Designing a nanobody against the bacterial protein HPr

The target is a bacterial phosphocarrier protein of the HPr family, whose members relay phosphoryl groups in sugar uptake. The site is a largely helical surface where hydrophobic side chains lie among charged and polar ones.

Target sequence: MVSKTFTIQNKYGIHARPARLIVETAVQFKSEIHLAKNNEEIDAKSIMGILMLEASKGSELLIKCDGEDEKEALQHMTEVFEKISELTEWEEV

Starting nanobody: QVQLQESGGGLVQPGGSLRLSCAASGTPISSAYLGWYRQAPGKERELVASILSGGSTNYAESVEGRFTISRDNVKNTLYLQMNSLKPEDTAMYYCRDFFSDSWGQGTQVTVSS

Folding the sequences together gives this model.
């Protein structure tokens, strides 16, 4: 199992559009992928689970990946979260 | 608007190679999250390979070691190098931009003797 902490920096947090992208990335991997906030842990492959976290700007999330492709999964998930923080402006056009 | 156009498909013998291209417009490929999907007759569309702007790549188990996803930021073009092709690789191949949810029209790859 590998894990990394990420702090949400985008203005609107993890709403439906970022949540969909997270799920579509997570399902590419065989590893179990979980996101944890304040001791609540959810399956990153579940859109409802991600939305239930109610992750807003400033929220600290623990990304946990466990499986044969866990390192690749963590790298991809980290880059997606970083990109969500950078590309909030694409939501306007 | 993001627009994607695939090319490079064709008929090839087992063991052969092809390189698919996906020309992109309306978004810099250097900042995009892109993938190649394929759909064989009677099957669901499946992800074959993906690449994020940071360079992370992922491959379906069935193609790992044989296919390579890459991009050319100057030409704004995504590539899929397909080596050691098998009849099971026969499908319509599509490129996708995950951020805009845009798809190309597809290019046919047929692996047959």
């Amino acid at each position: 199992m590998v894990s990394k902490t990420f702090t949400i920096q985008n203005k609107y947090g993890i709403h439906a559009r970022p949540a969909r992208l997270i799920v579509e990335t997570a399902v590419q991997f065989k590893s179990e992928i979980h996101l944890a906030k304040n001791n609540e842990e959810i399956d990153a492959k579940s859109i409802m689970g991600i939305l239930m976290l109610e992750a807003s700007k400033g929220s600290e999330l623990l990304i946990k990946c466990d499986g044969e492709d866990e390192k690749e999964a963590l790298q991809h998930m980290t880059e997606v979260f970083e990109k969500i923080s950078e590309l909030t402006e694409w939501e306007e056009v | 608007q993001v627009q994607l156009q695939e090319s490079g498909g064709g008929l090839v013998q087992p063991g052969g190679s092809l390189r698919l291209s996906c020309a992109a417009s309306g978004t810099p490929i250097s900042s995009a999250y892109l993938g190649w999907y394929r759909q064989a007759p009677g099957k669901e569309r499946e992800l074959v390979a993906s690449i994020l702007s940071g360079g992370s790549t992922n491959y379906a188990e069935s193609v790992e070691g044989r296919f390579t996803i890459s991009r050319d930021n100057v030409k704004n073009t995504l590539y899929l190098q397909m080596n050691s092709l098998k009849p099971e690789d026969t499908a319509m191949y599509y490129c996708r931009d995950f951020f805009s949810d845009s798809w190309g029209q597809g290019t046919q790859v047929t692996v047959s003797s």

Residues are numbered sequentially along each chain, without an antibody numbering scheme. The starting binder meets target residues between R20 and K30 and between Q75 and L87, using its three binding loops, CDR1 to CDR3, and some framework. All structures and binding effects here are computed rather than measured, and they may be mistaken. Each trial modifies the working design, the best binder so far, and is compared with it.

Trial 1. N58V replaces a CDR2 asparagine that hydrogen bonds to the backbone of target Q28 and rests against target F29. The predicted verdict on binding: improved. Valine gives up the hydrogen bond and packs against target Q28, F29 and H76. A nonpolar side chain probably suits this aromatic neighbourhood better than an amide, which is costly to strip of water. N58V enters the working design.

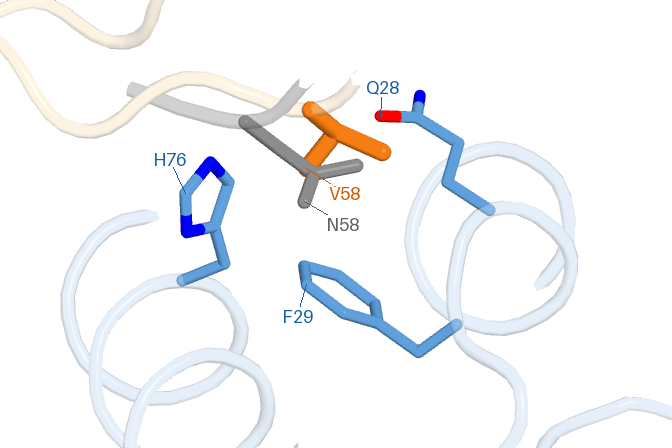
N58V beside target Q28, F29 and H76, with the old side chain in gray, the new one in orange and target residues in blue. Throughout, dashed lines are the polar contacts of just the one model drawn; the text goes by what most predictions agree on, which may be fewer bonds.

Trial 2. Y33V/S56N changes two loops. In CDR1, Y33 lies against target L21, T25 and V80 and hydrogen bonds to T25 and Q28; in CDR2, S56 touches target H76 and makes a backbone hydrogen bond with it. After these substitutions, the binder is predicted to hold the target far more loosely. No reliable placement emerges. Losing the well-connected tyrosine is a plausible cause, but the two changes cannot be separated, and both are dropped.

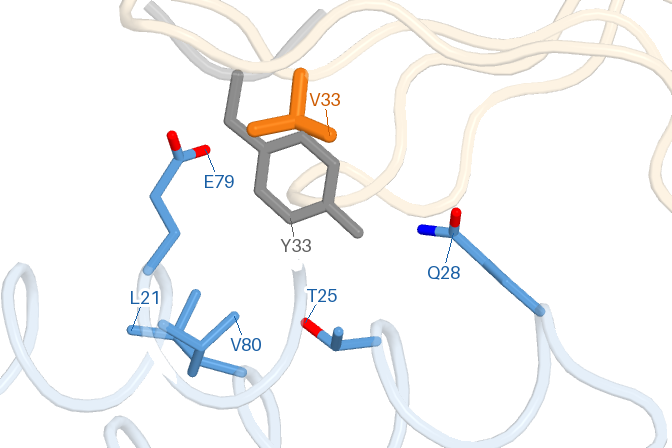
Y33V with target L21, T25, Q28, E79 and V80.

Trial 3. V58A trims the valine that contacts target Q28, F29 and H76. With V58A, the predicted affinity stays about where it was. Alanine keeps only the F29 contact, while binder S56 picks up target Q75. This suggests that the earlier gain owed more to having a small nonpolar group beside F29 than to valine's extra reach. The working design keeps valine.

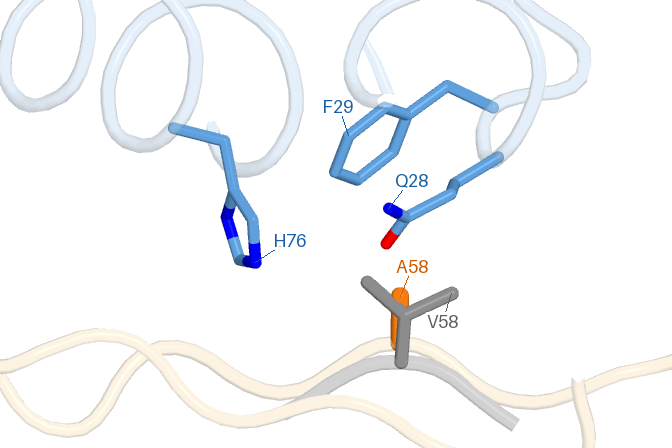
V58A with target Q28, F29 and H76.

Trial 4. S53N/S56T alters two CDR2 serines: S53 grazes target E79, and S56 has its contact and backbone hydrogen bond with target H76. For this variant, predicted binding deteriorates. N53 still only brushes E79, and T56 touches H76 without the hydrogen bond. Either larger side chain could unsettle the loop, and this trial cannot say which. Neither is kept.

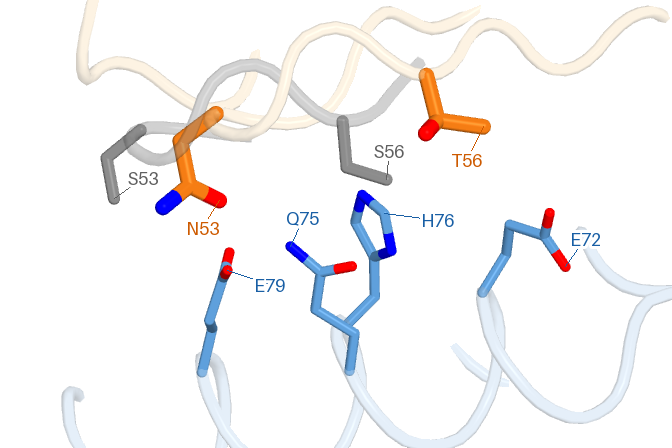
S53N/S56T near target E72, Q75, H76 and E79.

Trial 5. Y33I, on its own, replaces the tyrosine that covers target L21, T25 and V80 and hydrogen bonds to T25 and Q28. The computed verdict on binding: much worse. The variant has no trustworthy position on the target. Isoleucine is hydrophobic but shorter and without a hydroxyl, so it probably cannot both cover the nonpolar patch and reach the polar partners. Y33 stays.

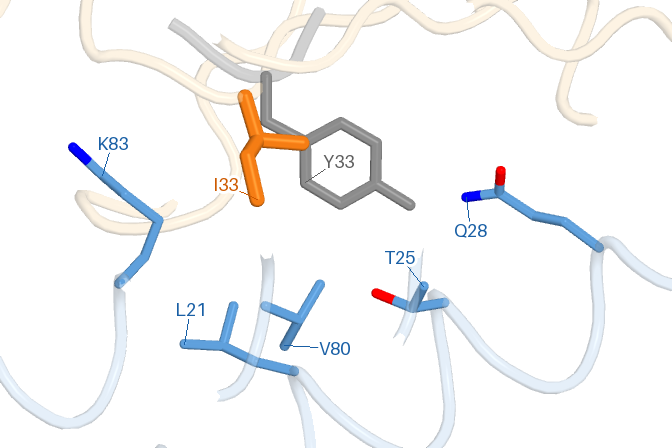
Y33I with target L21, T25, Q28, V80 and K83.

Trial 6. Y33F/S53D removes the hydroxyl from that same tyrosine, the partner of target T25 and Q28, and puts an acid in place of the serine that skims target E79. Afterwards, the binder is expected to grip the target far more weakly. The modelled complex is too uncertain to read for contacts. Phenylalanine cannot make the hydroxyl's hydrogen bonds, and aspartate could repel E79; either might be responsible. The pair is discarded.

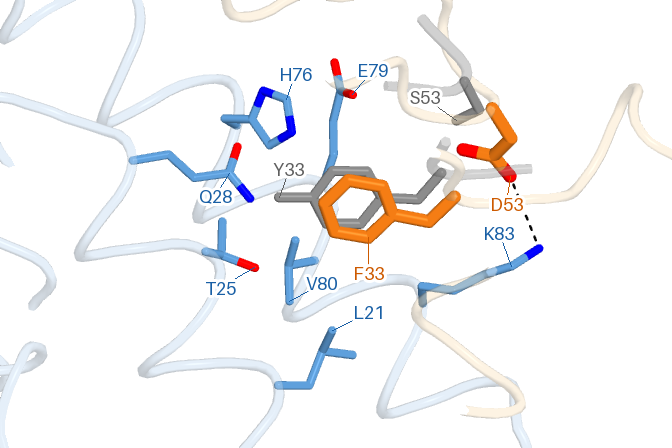
Y33F/S53D with target L21, T25, Q28, H76, E79, V80 and K83.

Trial 7. S53N now appears alone, at the serine that only just reaches target E79. With S53N, the computed affinity falls. Asparagine brushes target E79 and K83 without bonding to either, so it seems to add bulk for no return. This substitution could account for the loss in trial 4, which leaves the effect of S56T unresolved. Serine is retained.

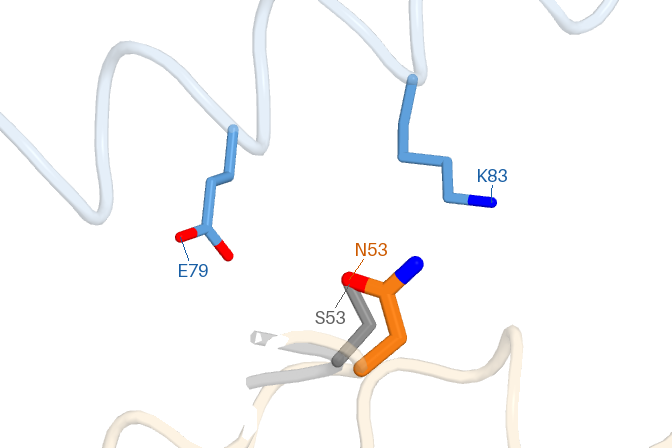
S53N near target E79 and K83.

Trial 8. L52I/F99Y makes two conservative changes. L52 in CDR2 rests on target H76 and E79, while F99 in CDR3 lies against target L21 and K83 and makes a backbone hydrogen bond with R17. For the L52I/F99Y variant, binding is predicted to improve. Both new residues keep their predecessors' contacts. Elsewhere, binder S53 gains a hydrogen bond to target E79, and binder V58 loses touch with target H76. A subtle reseating of CDR2 may be the reason, though neither substitution can be credited alone. Both join the working design.

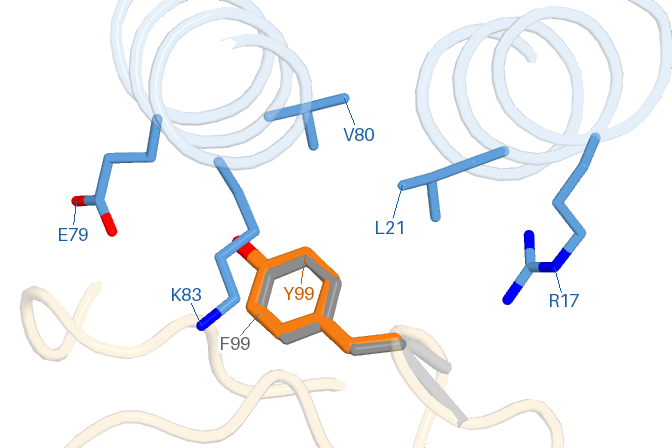
F99Y with target R17, L21, E79, V80 and K83.

Trial 9. S56G removes the side chain of a serine that now packs against target H76 and hydrogen bonds to it, including a backbone interaction. The predicted verdict on binding: better. Glycine makes only glancing contact with H76, so the contacts do not explain the gain. It can adopt backbone angles that other residues find strained, which may let CDR2 settle more comfortably. S56G is carried forward.

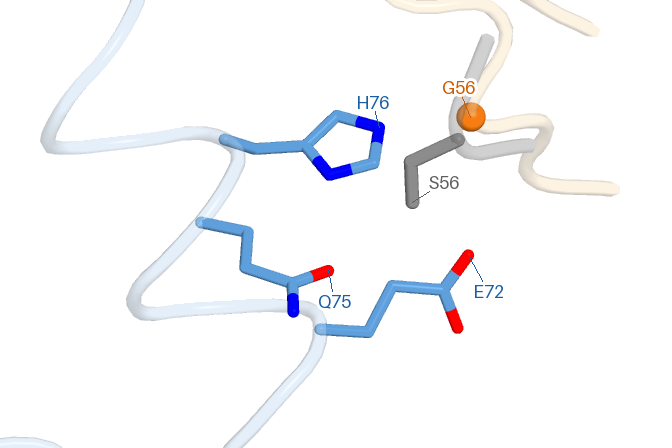
S56G near target E72, Q75 and H76.

Trial 10. S31R puts a long, positively charged side chain in CDR1, where serine has only a marginal contact with target K83. After S31R, the binder is predicted to hold on about as tightly as the working design does. Arginine finds no lasting partner on the target. It probably points into solvent, where it neither helps nor interferes. The working design keeps S31.

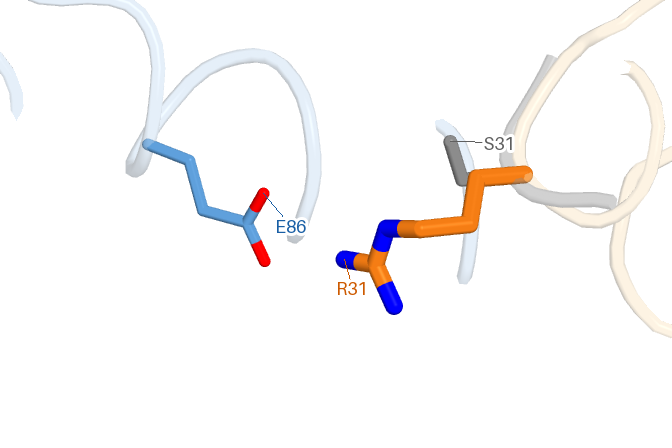
S31R near target E86.

Trial 11. S53N returns in a new setting, since S53 now hydrogen bonds to target E79. With this substitution, the predicted affinity falls sharply. The binder adopts a different pose, in which N53 makes a backbone hydrogen bond with target Q28. The penalty is larger than in trial 7, perhaps because the serine now has a hydrogen bond to lose. S53 remains.

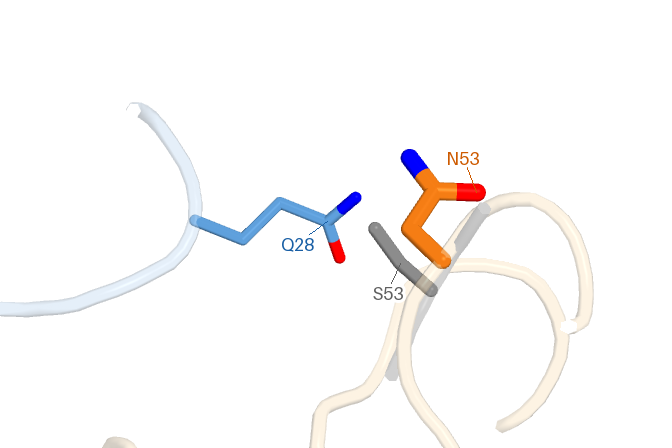
S53N with target Q28.

Trial 12. F98H changes a CDR3 phenylalanine that packs against target L21 and has a backbone hydrogen bond with target R17. For the F98H variant, predicted binding deteriorates greatly. Histidine loses both interactions and instead hydrogen bonds to target E72, a sign that the binder has shifted. Its smaller, more polar ring is probably a poor cover for leucine. The substitution is set aside.

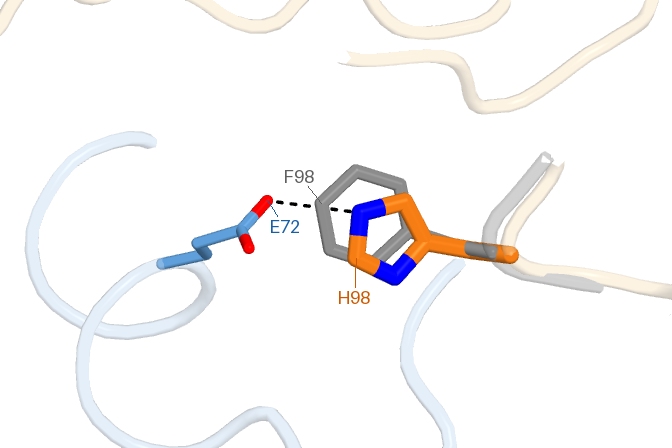
F98H with target E72.

Trial 13. Y33L/I52L replaces the tyrosine that engages target L21, T25, Q28 and V80, and restores leucine where I52 touches target H76 and E79. The modelled verdict on binding: far worse. No dependable docking arrangement is found. Earlier designs accommodated L52, whereas every variant lacking Y33 has lost its defined pose, so Y33L is the likelier cause, though it is not isolated here. Neither change is adopted.

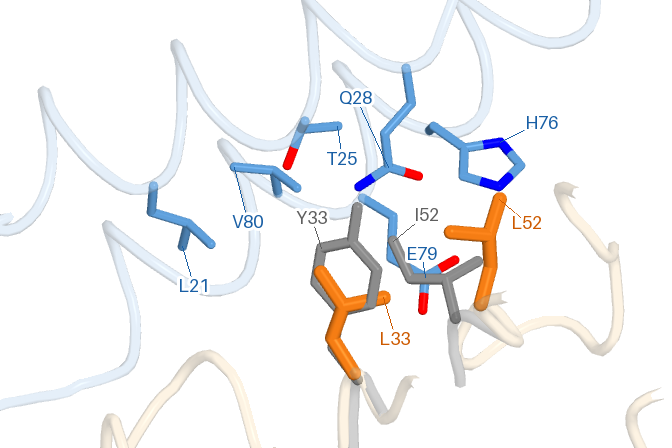
Y33L/I52L overlaid beside target L21, T25, Q28, H76, E79 and V80.

Trial 14. G56L places a bulky side chain where glycine lightly touches target H76. After G56L, the binder is expected to hold the target much more loosely, and its position becomes uncertain. Leucine may crowd H76 or deny the loop a backbone shape that glycine allows. Either reading fits the predicted advantage of glycine over serine. G56 stays.

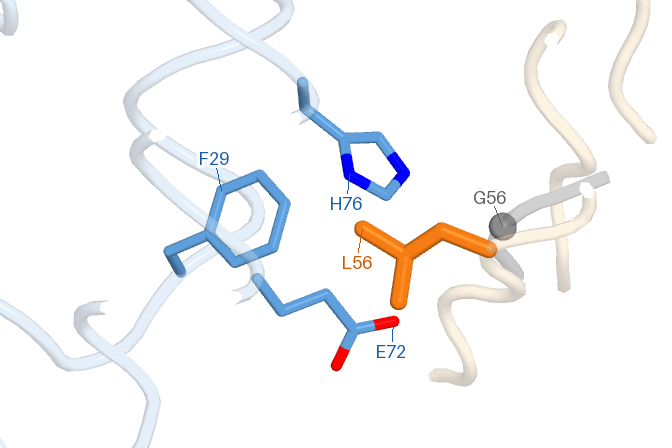
G56L overlaid beside target F29, E72 and H76.

Trial 15. S31P introduces proline at the CDR1 serine that grazes target K83. With S31P, the computed affinity drops steeply. The binder sits differently, and proline has no steady contact with the target. Since arginine was tolerated here, the backbone is the likely problem: proline restricts it and lacks an amide hydrogen, which could distort the loop carrying binder Y33. Serine is kept.

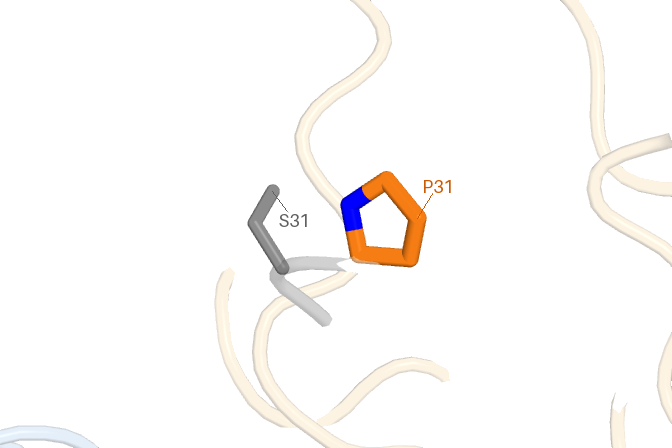
Close-up of S31P, with no target residue near enough to be drawn.

Trial 16. D101N neutralizes a CDR3 aspartate that makes only slight contact with target R17. For the D101N variant, binding is predicted to deteriorate severely. The pose changes, and asparagine has no persistent target contact. So faint an original contact hardly explains this. The negative charge may be attracted to target R17 and R20, the latter its salt-bridge partner in the starting design, or may help shape CDR3. D101 is retained.

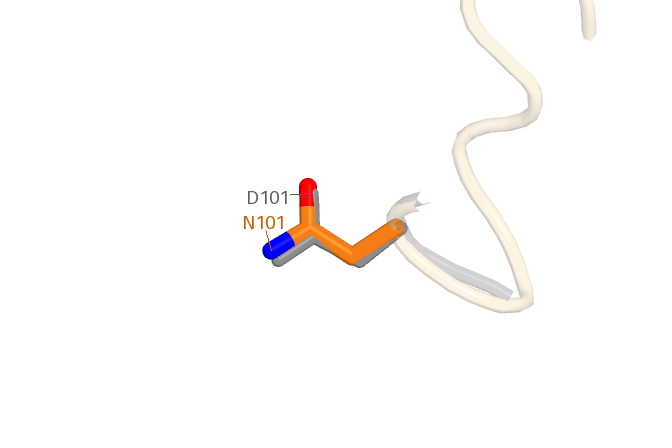
Close-up of D101N, with no target residue near enough to be drawn.

Trial 17. G54Y adds a large ring to a CDR2 glycine whose backbone hydrogen bonds to target E79. The predicted verdict on binding: much worse. Tyrosine keeps that bond and adds packing against target Q75, so the contacts do not account for the loss. Strain in a turn that needs glycine is one possibility. The substitution is not kept.

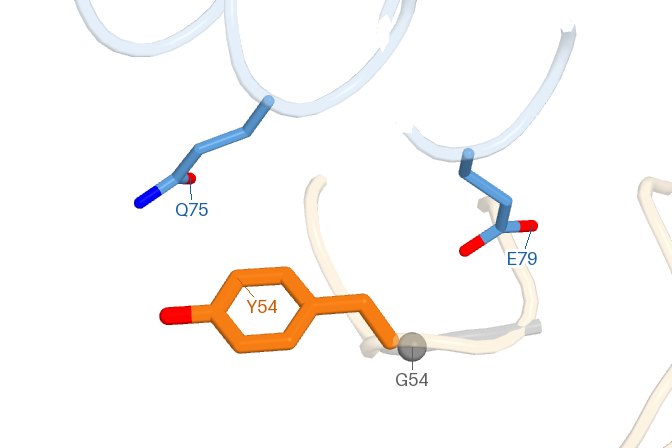
G54Y with target Q75 and E79.

The best design overall is the one from trial 9, carrying L52I/S56G/N58V/F99Y. It is predicted to bind far better than the starting nanobody, and its interface is modelled with confidence.

Final nanobody: QVQLQESGGGLVQPGGSLRLSCAASGTPISSAYLGWYRQAPGKERELVASIISGGGTVYAESVEGRFTISRDNVKNTLYLQMNSLKPEDTAMYYCRDFYSDSWGQGTQVTVSS

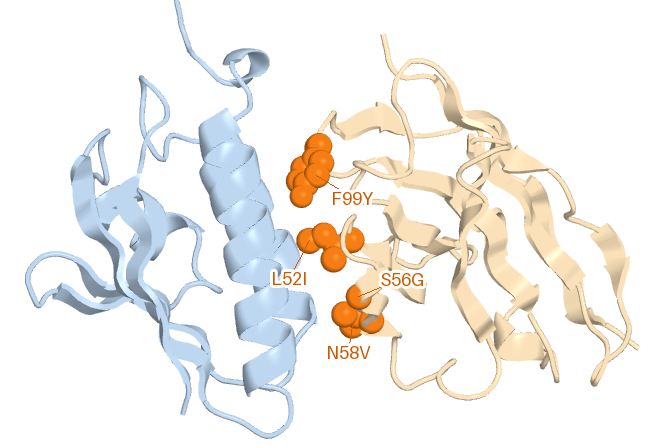
The final complex, with the target in pale blue, the binder in pale orange and the side chains that differ from the start as orange spheres.

The predictions favor a binder that covers the target's L21 and V80 patch with aromatic rings while satisfying the polar groups around it. Binder Y33 does both, hydrogen bonding to target T25 and Q28, and no variant without it holds a reliable pose. In CDR3, position 98 prefers phenylalanine to histidine against target L21, and Y99 packs against target L21, K83 and W90. Both make backbone hydrogen bonds with target R17.

In CDR2, the predictions favor compact residues: valine or alanine at 58 beside target F29, serine at 53 to hydrogen bond with target E79, and glycine at 54 and 56. Isoleucine at 52 fits against target H76 and E79, although its benefit is seen only together with Y99.

Binder R96 and E61 form salt bridges with target E24 and K30 respectively, and binder L47 and S50 engage target Q28, but none of these positions is varied, so their importance is untested. The predictions argue against replacing binder Y33, adding bulk at 53, 54 or 56, putting proline at 31, or neutralizing D101, even though several of these positions make little contact with the target.